Student: What is the target, and where does the nanobody sit on it?

Tutor: It is a CBS domain-containing protein from a Candidatus Woesearchaeota archaeon. The modelled site spans strands and loops carrying both hydrophobic and charged side chains.

Student: Here are the sequences, each numbered sequentially, without antibody numbering.

Target: MPFNDRMHVWPASGVPRMKTGISVSEAMTKHPITVPPGTNLQTCAQVMLDHHVGSLLVKDGPGVVGIITEQDIVRKAVIKDMVASKTDVDDIMAMDLKVVSPKQDVADAIKLMRDQNIRHLPVVDERGQFTGLITAKDILRIQPELFKLLAEKIEKRK

Starting nanobody: EVQLVESGGGLVQPGGSLRLSCAASGFTISKYIMAWFRQAPGKEREGVSGIFLILGSTYYADSVKGRFTISSDNAKNTVYLQMNSLRPEDTAVYYCARPRGIVDDVDSPESYDYWGKGTLVTVSS

Modelled complex:
Amino acid sequence: MPFNDRMHVWPASGVPRMKTGISVSEAMTKHPITVPPGTNLQTCAQVMLDHHVGSLLVKDGPGVVGIITEQDIVRKAVIKDMVASKTDVDDIMAMDLKVVSPKQDVADAIKLMRDQNIRHLPVVDERGQFTGLITAKDILRIQPELFKLLAEKIEKRK
Amino acid sequence: EVQLVESGGGLVQPGGSLRLSCAASGFTISKYIMAWFRQAPGKEREGVSGIFLILGSTYYADSVKGRFTISSDNAKNTVYLQMNSLRPEDTAVYYCARPRGIVDDVDSPESYDYWGKGTLVTVSS
């Protein structure tokens, strides 16, 4: 996967943020896959498999209340020997959601993903309404060179 | 425990002003949309105004634009509604509300899970 040299000009700490010219709304998935609260982890895993996704939004009627990822299932349930068919998604899902605006540049989403060590961000408009989900996969699809910026956190810490 | 406590309601003449307060506890207001709703006798609960501190934005129902101002004091974990140029049709019980999470429709009462008990505003001669 080629990386563009423009990504190597990503500023060091304390310099202005990079701008890609691509908005979050242009890159995002408008209709991400959801499950309701109370869905067990076995069903969550099946839904992920069937839809070829690594994460699900947990949606309680009109509201997104959490996110569950394949990593969460491994790190929070499998490692604790929990029974997947008897463990509700509510018990392990992430509820302190970080969000971005559809009008923000994708670089802002990349920075937040790096800083928080996450790959999925709900997108909310200026009124706080859910409009979509932006993921590391979405970034890779649009411009693979931007994905290198998501990875650079580890290299710079060395 | 999430709690929302409204205050500042009362009786006021047309053209007058009131400031409503919503003291929040059990969560940080800067992480959620905070909204004011109102319900007049015999009518459905309707959205009045909201504040979304993550993006630093506010919104207002058309019927109150230019007259009402929503604000917050993050140190006090409190949301305010300054109501100016009050009219008899503003008479209602005013509620502060917060959703459980991110919602599709901020104007719908069904999007909100936590409600205060309300404070009565009466605009009358």
């Amino acid at each position: 996967m080629p990386f563009n040299d423009r990504m190597h000009v990503w500023p060091a700490s304390g310099v202005p943020r990079m701008k890609t010219g691509i908005s979050v709304s242009e890159a995002m998935t408008k209709h991400p896959i959801t499950v309701p609260p109370g869905t067990n982890l076995q069903t969550c895993a099946q839904v992920m498999l069937d839809h070829h996704v690594g994460s699900l939004l947990v949606k309680d009627g009109p509201g997104v209340v959490g996110i569950i990822t394949e990593q969460d299932i491994v790190r929070k349930a499998v490692i604790k020997d929990m029974v997947a068919s008897k463990t509700d998604v509510d018990d392990i899902m992430a509820m302190d959601l970080k969000v971005v605006s559809p009008k923000q540049d994708v670089a802002d989403a990349i920075k937040l993903m790096r800083d928080q060590n996450i790959r999925h961000l709900p997108v909310v408009d200026e009124r706080g309404q859910f409009t979509g989900l932006i993921t590391a996969k979405d970034i890779l699809r649009i411009q693979p060179e931007l994905f290198k910026l998501l990875a650079e956190k580890i290299e710079k810490r060395k | 425990e999430v709690q929302l406590v409204e205050s500042g309601g009362g009786l006021v003449q047309p053209g007058g002003s009131l400031r409503l307060s919503c003291a929040a506890s059990g969560f940080t207001i800067s992480k959620y949309i905070m909204a004011w709703f109102r319900q007049a006798p015999g009518k459905e609960r309707e959205g009045v105004s909201g504040i979304f501190l993550i993006l630093g934005s506010t919104y207002y129902a058309d019927s109150v634009k230019g007259r009402f101002t929503i604000s917050s004091d993050n140190a006090k974990n409190t949301v305010y509604l300054q109501m100016n140029s009050l009219r008899p049709e503003d008479t209602a019980v005013y509620y502060c509300a917060r959703p459980r999470g991110i919602v599709d429709d901020v104007d719908s009462p069904e999007s909100y899970d936590y409600w205060g008990k309300g404070t009565l505003v009466t605009v009358s001669s």

Tutor: All structures and binding changes here are computed, not measured in a lab. Each round's nanobody substitutions are compared with the reference, the best design so far, and only improvements carry forward.

Student: Would Phe52 to Tyr with Tyr59 to Ser, both in CDR2, bind better or worse?

Tutor: Neither; predicted binding is about the same. Tyr52 keeps the ring's contacts with target Val124 and Gly128 and adds Arg127, which Ser59 still touches.

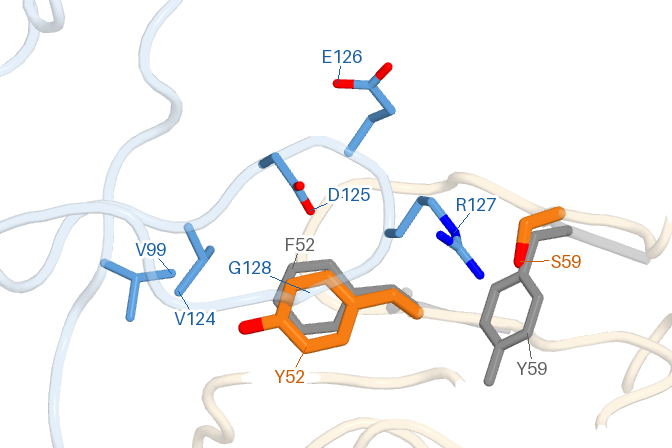
Phe52 to Tyr and Tyr59 to Ser near target Val124, Arg127 and Gly128, with old side chains gray, new ones orange and target residues blue. The close-ups each come from a single predicted structure, whose polar contacts are dashed; the text counts only contacts that most of the models share.

Student: Does Lys31 to Arg in CDR1 strengthen binding?

Tutor: No, predicted binding holds steady. Lysine only grazes target Asp96, while arginine forms a salt bridge with it, to no evident benefit.

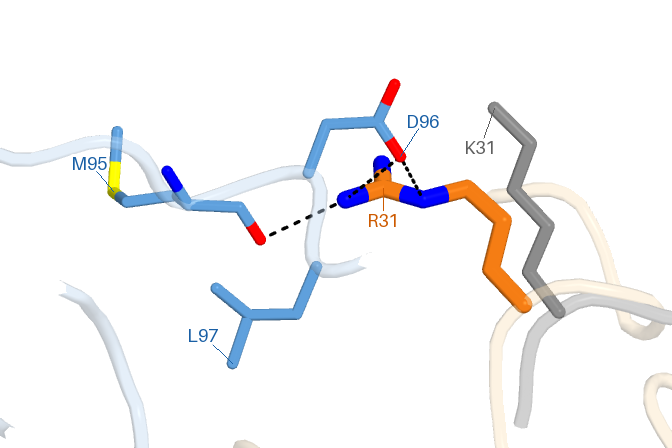
Lys31 to Arg beside target Asp96.

Student: Does Leu55 to Phe in CDR2 help, or is it a liability?

Tutor: It improves predicted binding and becomes the reference. Leucine rests against target Ser101; phenylalanine also reaches Val100, Val124 and Asp125. The broader ring probably buries more of this partly hydrophobic patch.

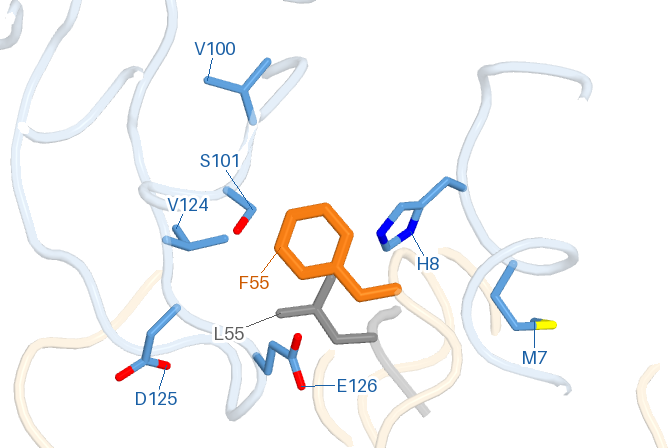
Leu55 to Phe among target Val100, Ser101, Val124 and Asp125.

Student: Should I expect Gly56 to Asp in CDR2, with Ile102 to Thr and Val103 to Leu in CDR3, to change binding?

Tutor: Yes, predicted binding is far worse, with no reliable placement. In the reference, Gly56 has no stable contact, while Ile102 and Val103 make backbone hydrogen bonds with target Val64 and Phe130. Ile102 also nestles against target Leu97, Pro122, Val124 and Phe130. Polar threonine may suit that greasy cluster poorly, but no substitution is isolated.

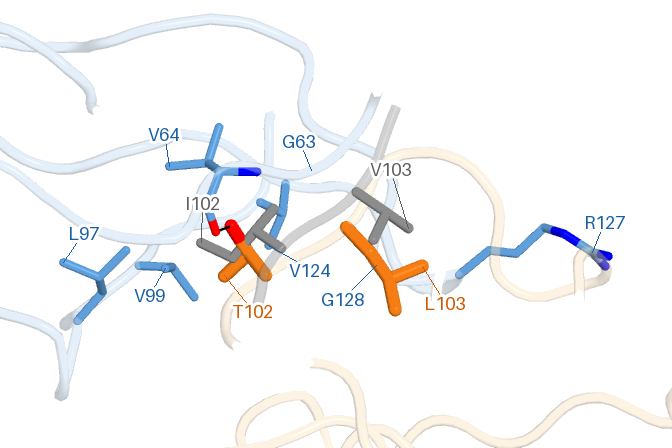
Ile102 to Thr and Val103 to Leu near target Val64, Leu97 and Val124.

Student: Would Phe52 to Asn with Val106 to Thr in CDR3 bind better or worse?

Tutor: Worse than the reference, by prediction. Asn52 hydrogen-bonds to the backbone of target Asp125 but loses Val124 and Arg127. Thr106 adds a hydrogen bond to target Gln129 but leaves Arg127. The new bonds may not repay the lost packing.

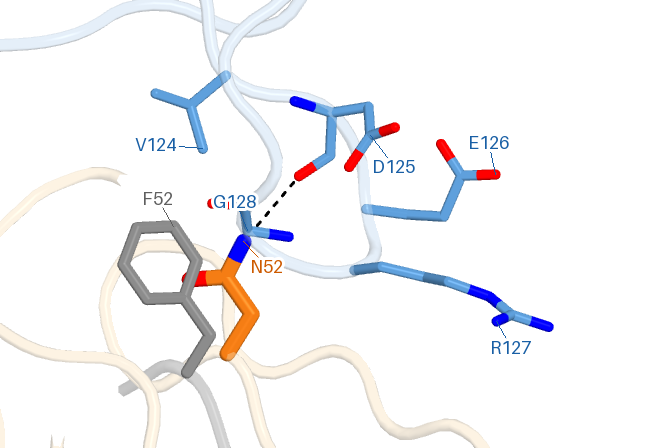
Phe52 to Asn near target Val124, Asp125 and Arg127.

Student: Do Arg100 to Phe, Gly101 to Val and Ile102 to Ala, all in CDR3, strengthen binding?

Tutor: No, predicted binding falls sharply. Phe100 forfeits the salt bridge to target Asp60. Val101 reaches target Leu97, but Ala102, despite keeping its backbone bond, loses Leu97, Pro122 and Val124. Either loss could matter.

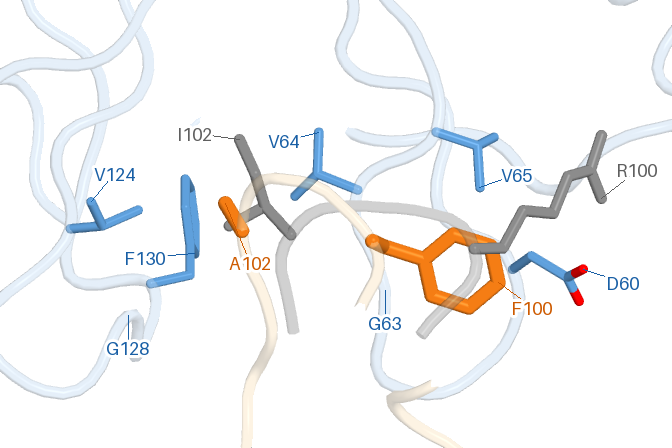
Ile102 to Ala and Arg100 to Phe near target Asp60, Val64, Val124 and Phe130.

Student: Is Phe55 to Tyr an improvement or a liability?

Tutor: Neither; it is predicted to be neutral. Tyrosine covers much the same patch and adds hydrogen bonds to the backbone of target Val100, Ser101 and Val124. Those may merely offset the cost of stripping water from polar groups.

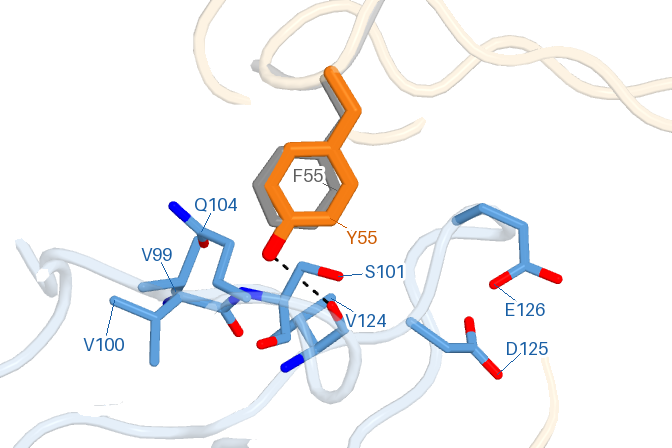
Phe55 to Tyr beside target Val100, Ser101 and Val124.

Student: Should Asp107 to Ile in CDR3 leave binding intact?

Tutor: No, the predicted change is for the worse. Aspartate forms a salt bridge with target Arg127, which isoleucine hardly reaches. Losing that charge pairing is the likely cost.

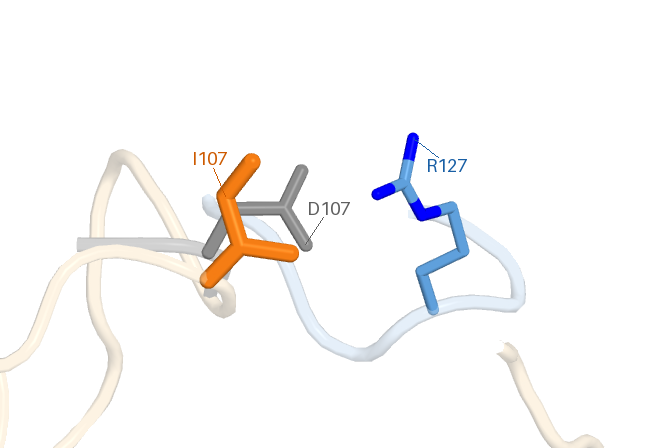
Asp107 to Ile beside target Arg127.

Student: Would Ile33 to Val in CDR1 with Arg100 to His bind better or worse?

Tutor: Better in the model, making this the reference. Ile33 only brushes target Arg127, whereas Val33 sits against Gly128. His100 replaces the salt bridge to target Asp60 with a hydrogen bond and packing, and keeps Val65. Binder Asp104 loses its backbone bond to target Pro62. The smaller residues may fit more snugly, though neither can be credited alone.

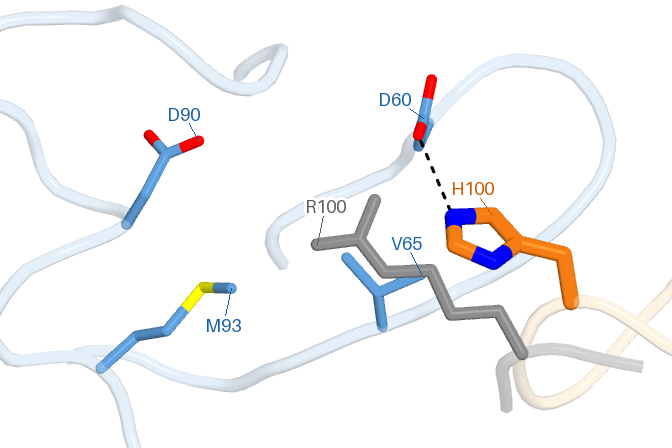
Arg100 to His near target Asp60 and Val65.

Student: Do Ile54 to Ala and Phe55 to Gly in CDR2, plus Glu110 to Ser in CDR3, strengthen binding?

Tutor: No, predicted binding is much weaker and the nanobody shifts. Ala54 loses target Val99, and Gly55 abandons the ring's whole patch. Binder Ser57 and His100 lose their hydrogen bonds to target Glu126 and Asp60. Position 110 skims target Pro62 either way, so lost CDR2 packing seems the likelier cause.

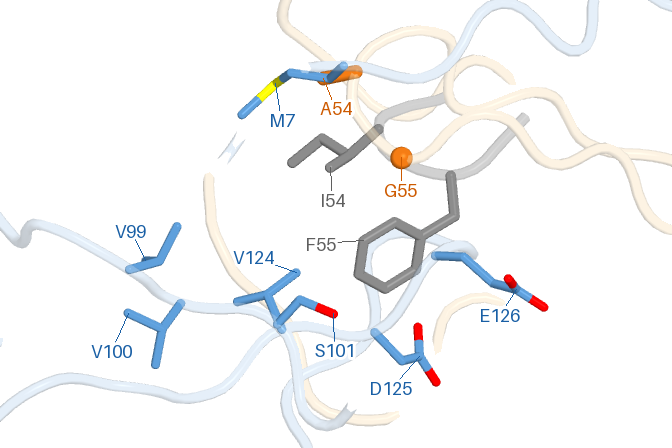
Phe55 to Gly and Ile54 to Ala near target Val99, Ser101 and Val124.

Student: Do Ile54 to Pro and Tyr59 to Met help or hurt?

Tutor: Neither, according to the prediction. Proline retains only a faint contact with target Val99, and methionine replaces tyrosine against target Arg127. Close packing at binder position 54 therefore looks dispensable.

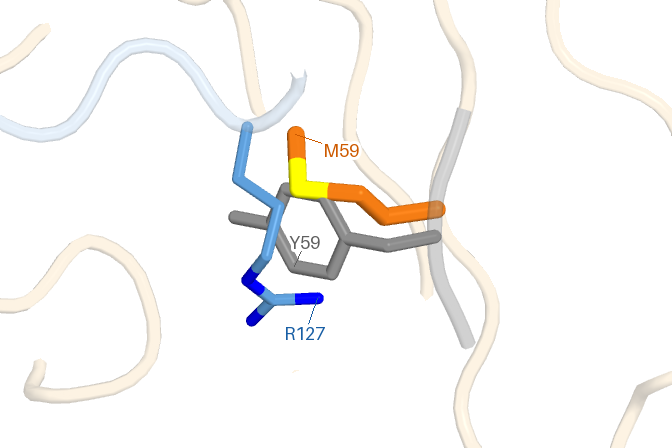
Tyr59 to Met beside target Arg127.

Student: Should I expect Lys31 to Ser to change binding?

Tutor: Yes, predicted binding becomes far worse. Lysine's light touch on target Asp96 disappears, which hardly explains so large a drop. Since arginine is tolerated, positive charge may matter here.

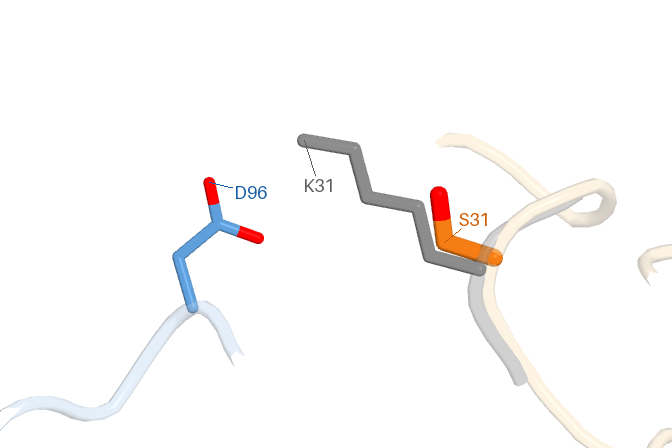
Lys31 to Ser near target Asp96.

Student: Would Tyr59 to Thr bind better or worse?

Tutor: It is predicted to bind worse. Both residues lie against target Arg127, so the contacts don't explain it. Nor does size alone, since serine is tolerated alongside Tyr52.

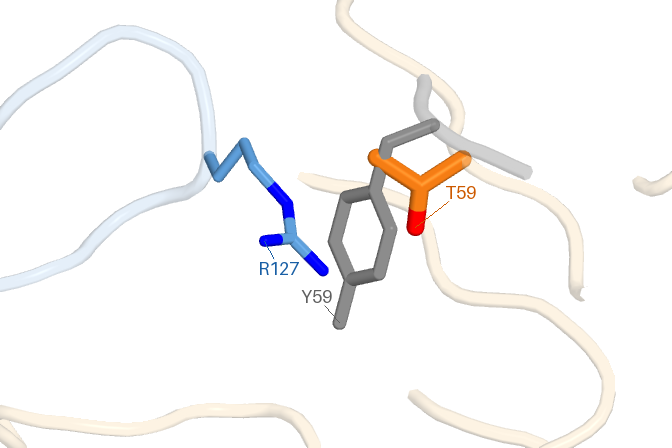
Tyr59 to Thr beside target Arg127.

Student: Do Ser57 to Thr in CDR2, with Asp104 to Glu and Val106 to Thr in CDR3, strengthen binding?

Tutor: Yes, predicted binding rises, and this becomes the reference. Thr57 preserves the hydrogen bond to target Glu126's backbone. The longer Glu104 keeps the salt bridge to target Lys59 and also reaches Phe130. Thr106 again trades target Arg127 for another hydrogen bond to Gln129. Credit cannot be divided, but Asn52 now looks the likelier problem in the earlier pairing with Thr106.

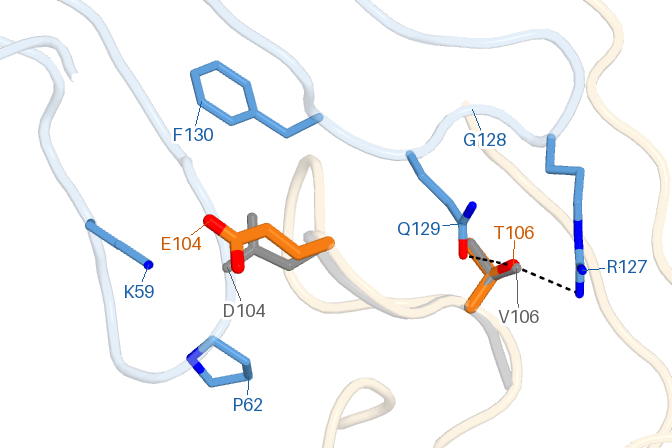
Val106 to Thr and Asp104 to Glu near target Lys59, Gln129 and Phe130.

Student: Is Phe55 to Lys with Asp105 to Tyr in CDR3 an improvement or a liability?

Tutor: A serious predicted liability, leaving no dependable binding arrangement. In the reference, Asp105 scarcely meets target Gln129, while Phe55 covers Val99, Val100 and Val124. A charge may fit poorly among those valines, though Tyr105 could contribute.

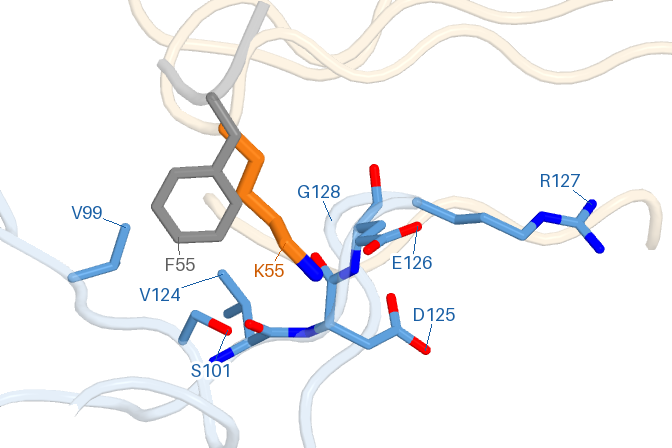
Phe55 to Lys, overlaid on the earlier design's pose, near target Val99, Ser101 and Val124.

Student: Should Phe52 to Trp leave binding intact?

Tutor: No, predicted binding drops steeply. Tryptophan keeps the old contacts and adds target Glu126, but binder Phe55 loses target Val124, and binder Ile102 loses target Leu97 and Pro122. The bulkier ring seems to disturb its neighbours' packing.

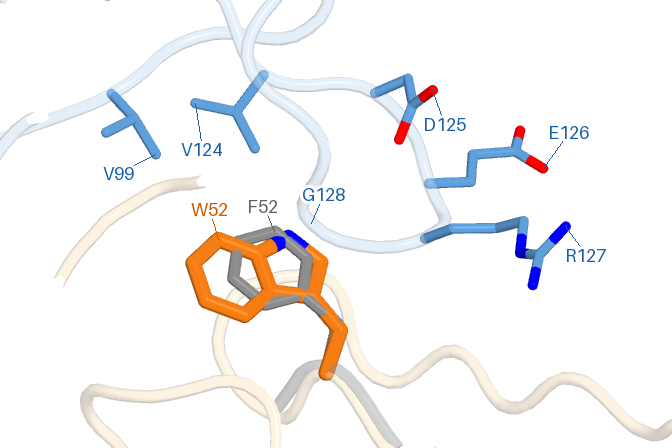
Phe52 to Trp near target Val124, Glu126, Arg127 and Gly128.

Student: Would Lys31 to Glu, Phe52 to Asp and Tyr59 to Phe bind better or worse?

Tutor: Far worse by prediction, and the complex cannot be modelled with confidence. In this reference, Lys31 forms a salt bridge with target Asp96, which glutamate could repel. Asp52 removes the ring against target Val124, while Phe59 only removes a hydroxyl from the ring beside target Arg127. The new negative charges are plausible, unseparated causes.

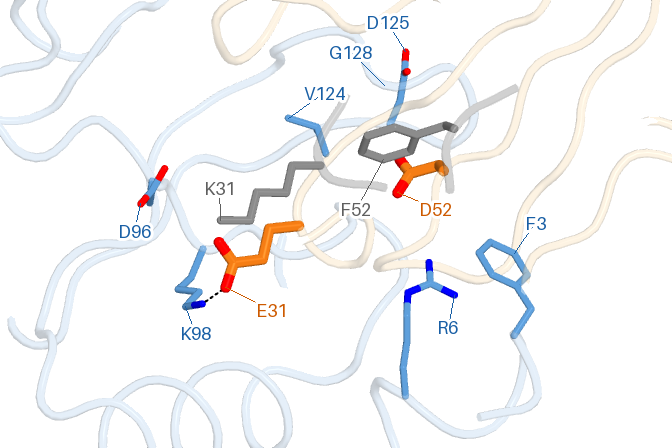
Phe52 to Asp and Lys31 to Glu near target Asp96, Val124 and Asp125.

Student: Which design is best overall?

Tutor: The one carrying Ile33 to Val, Leu55 to Phe, Ser57 to Thr, Arg100 to His, Asp104 to Glu and Val106 to Thr. Its modelled interface is confident, and its predicted binding is far better than the start's.

Final nanobody: EVQLVESGGGLVQPGGSLRLSCAASGFTISKYVMAWFRQAPGKEREGVSGIFLIFGTTYYADSVKGRFTISSDNAKNTVYLQMNSLRPEDTAVYYCARPHGIVEDTDSPESYDYWGKGTLVTVSS

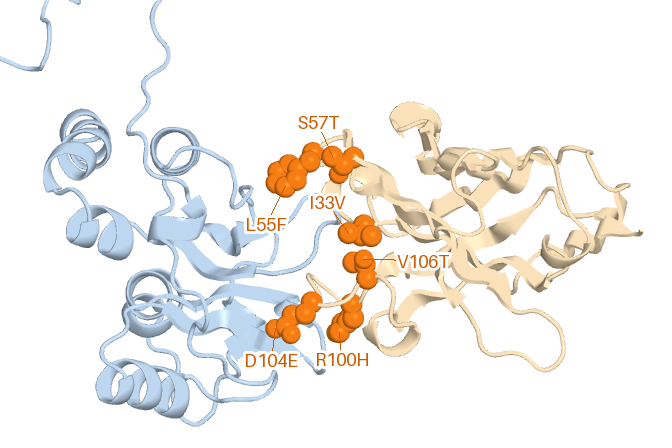
The final complex, with the target pale blue, the binder pale orange and side chains differing from the start as orange spheres.

Student: So what does this target want from a binder?

Tutor: The predictions favor hydrophobic packing around target Val124, with Phe or Tyr at binder positions 52 and 55. Binder Ile102 fills the neighbouring hydrophobic cluster and, with Val103, pairs backbones with the target, although its substitutions are only seen in combination.

Around that core, they favor Lys or Arg at binder 31 facing target Asp96, and Asp at binder 107 facing target Arg127. With less certain individual value, binder Val33 meets target Gly128, and binder Thr57, His100, Glu104 and Thr106 make polar contacts with target Glu126, Asp60, Lys59 and Gln129, respectively.

On the binder, they disfavor Trp52, Ser31, Thr59 and Ile107, and combinations that shrink or charge the aromatic positions or shrink Ile102. An extra hydrogen bond or salt bridge alone does not ensure stronger predicted binding.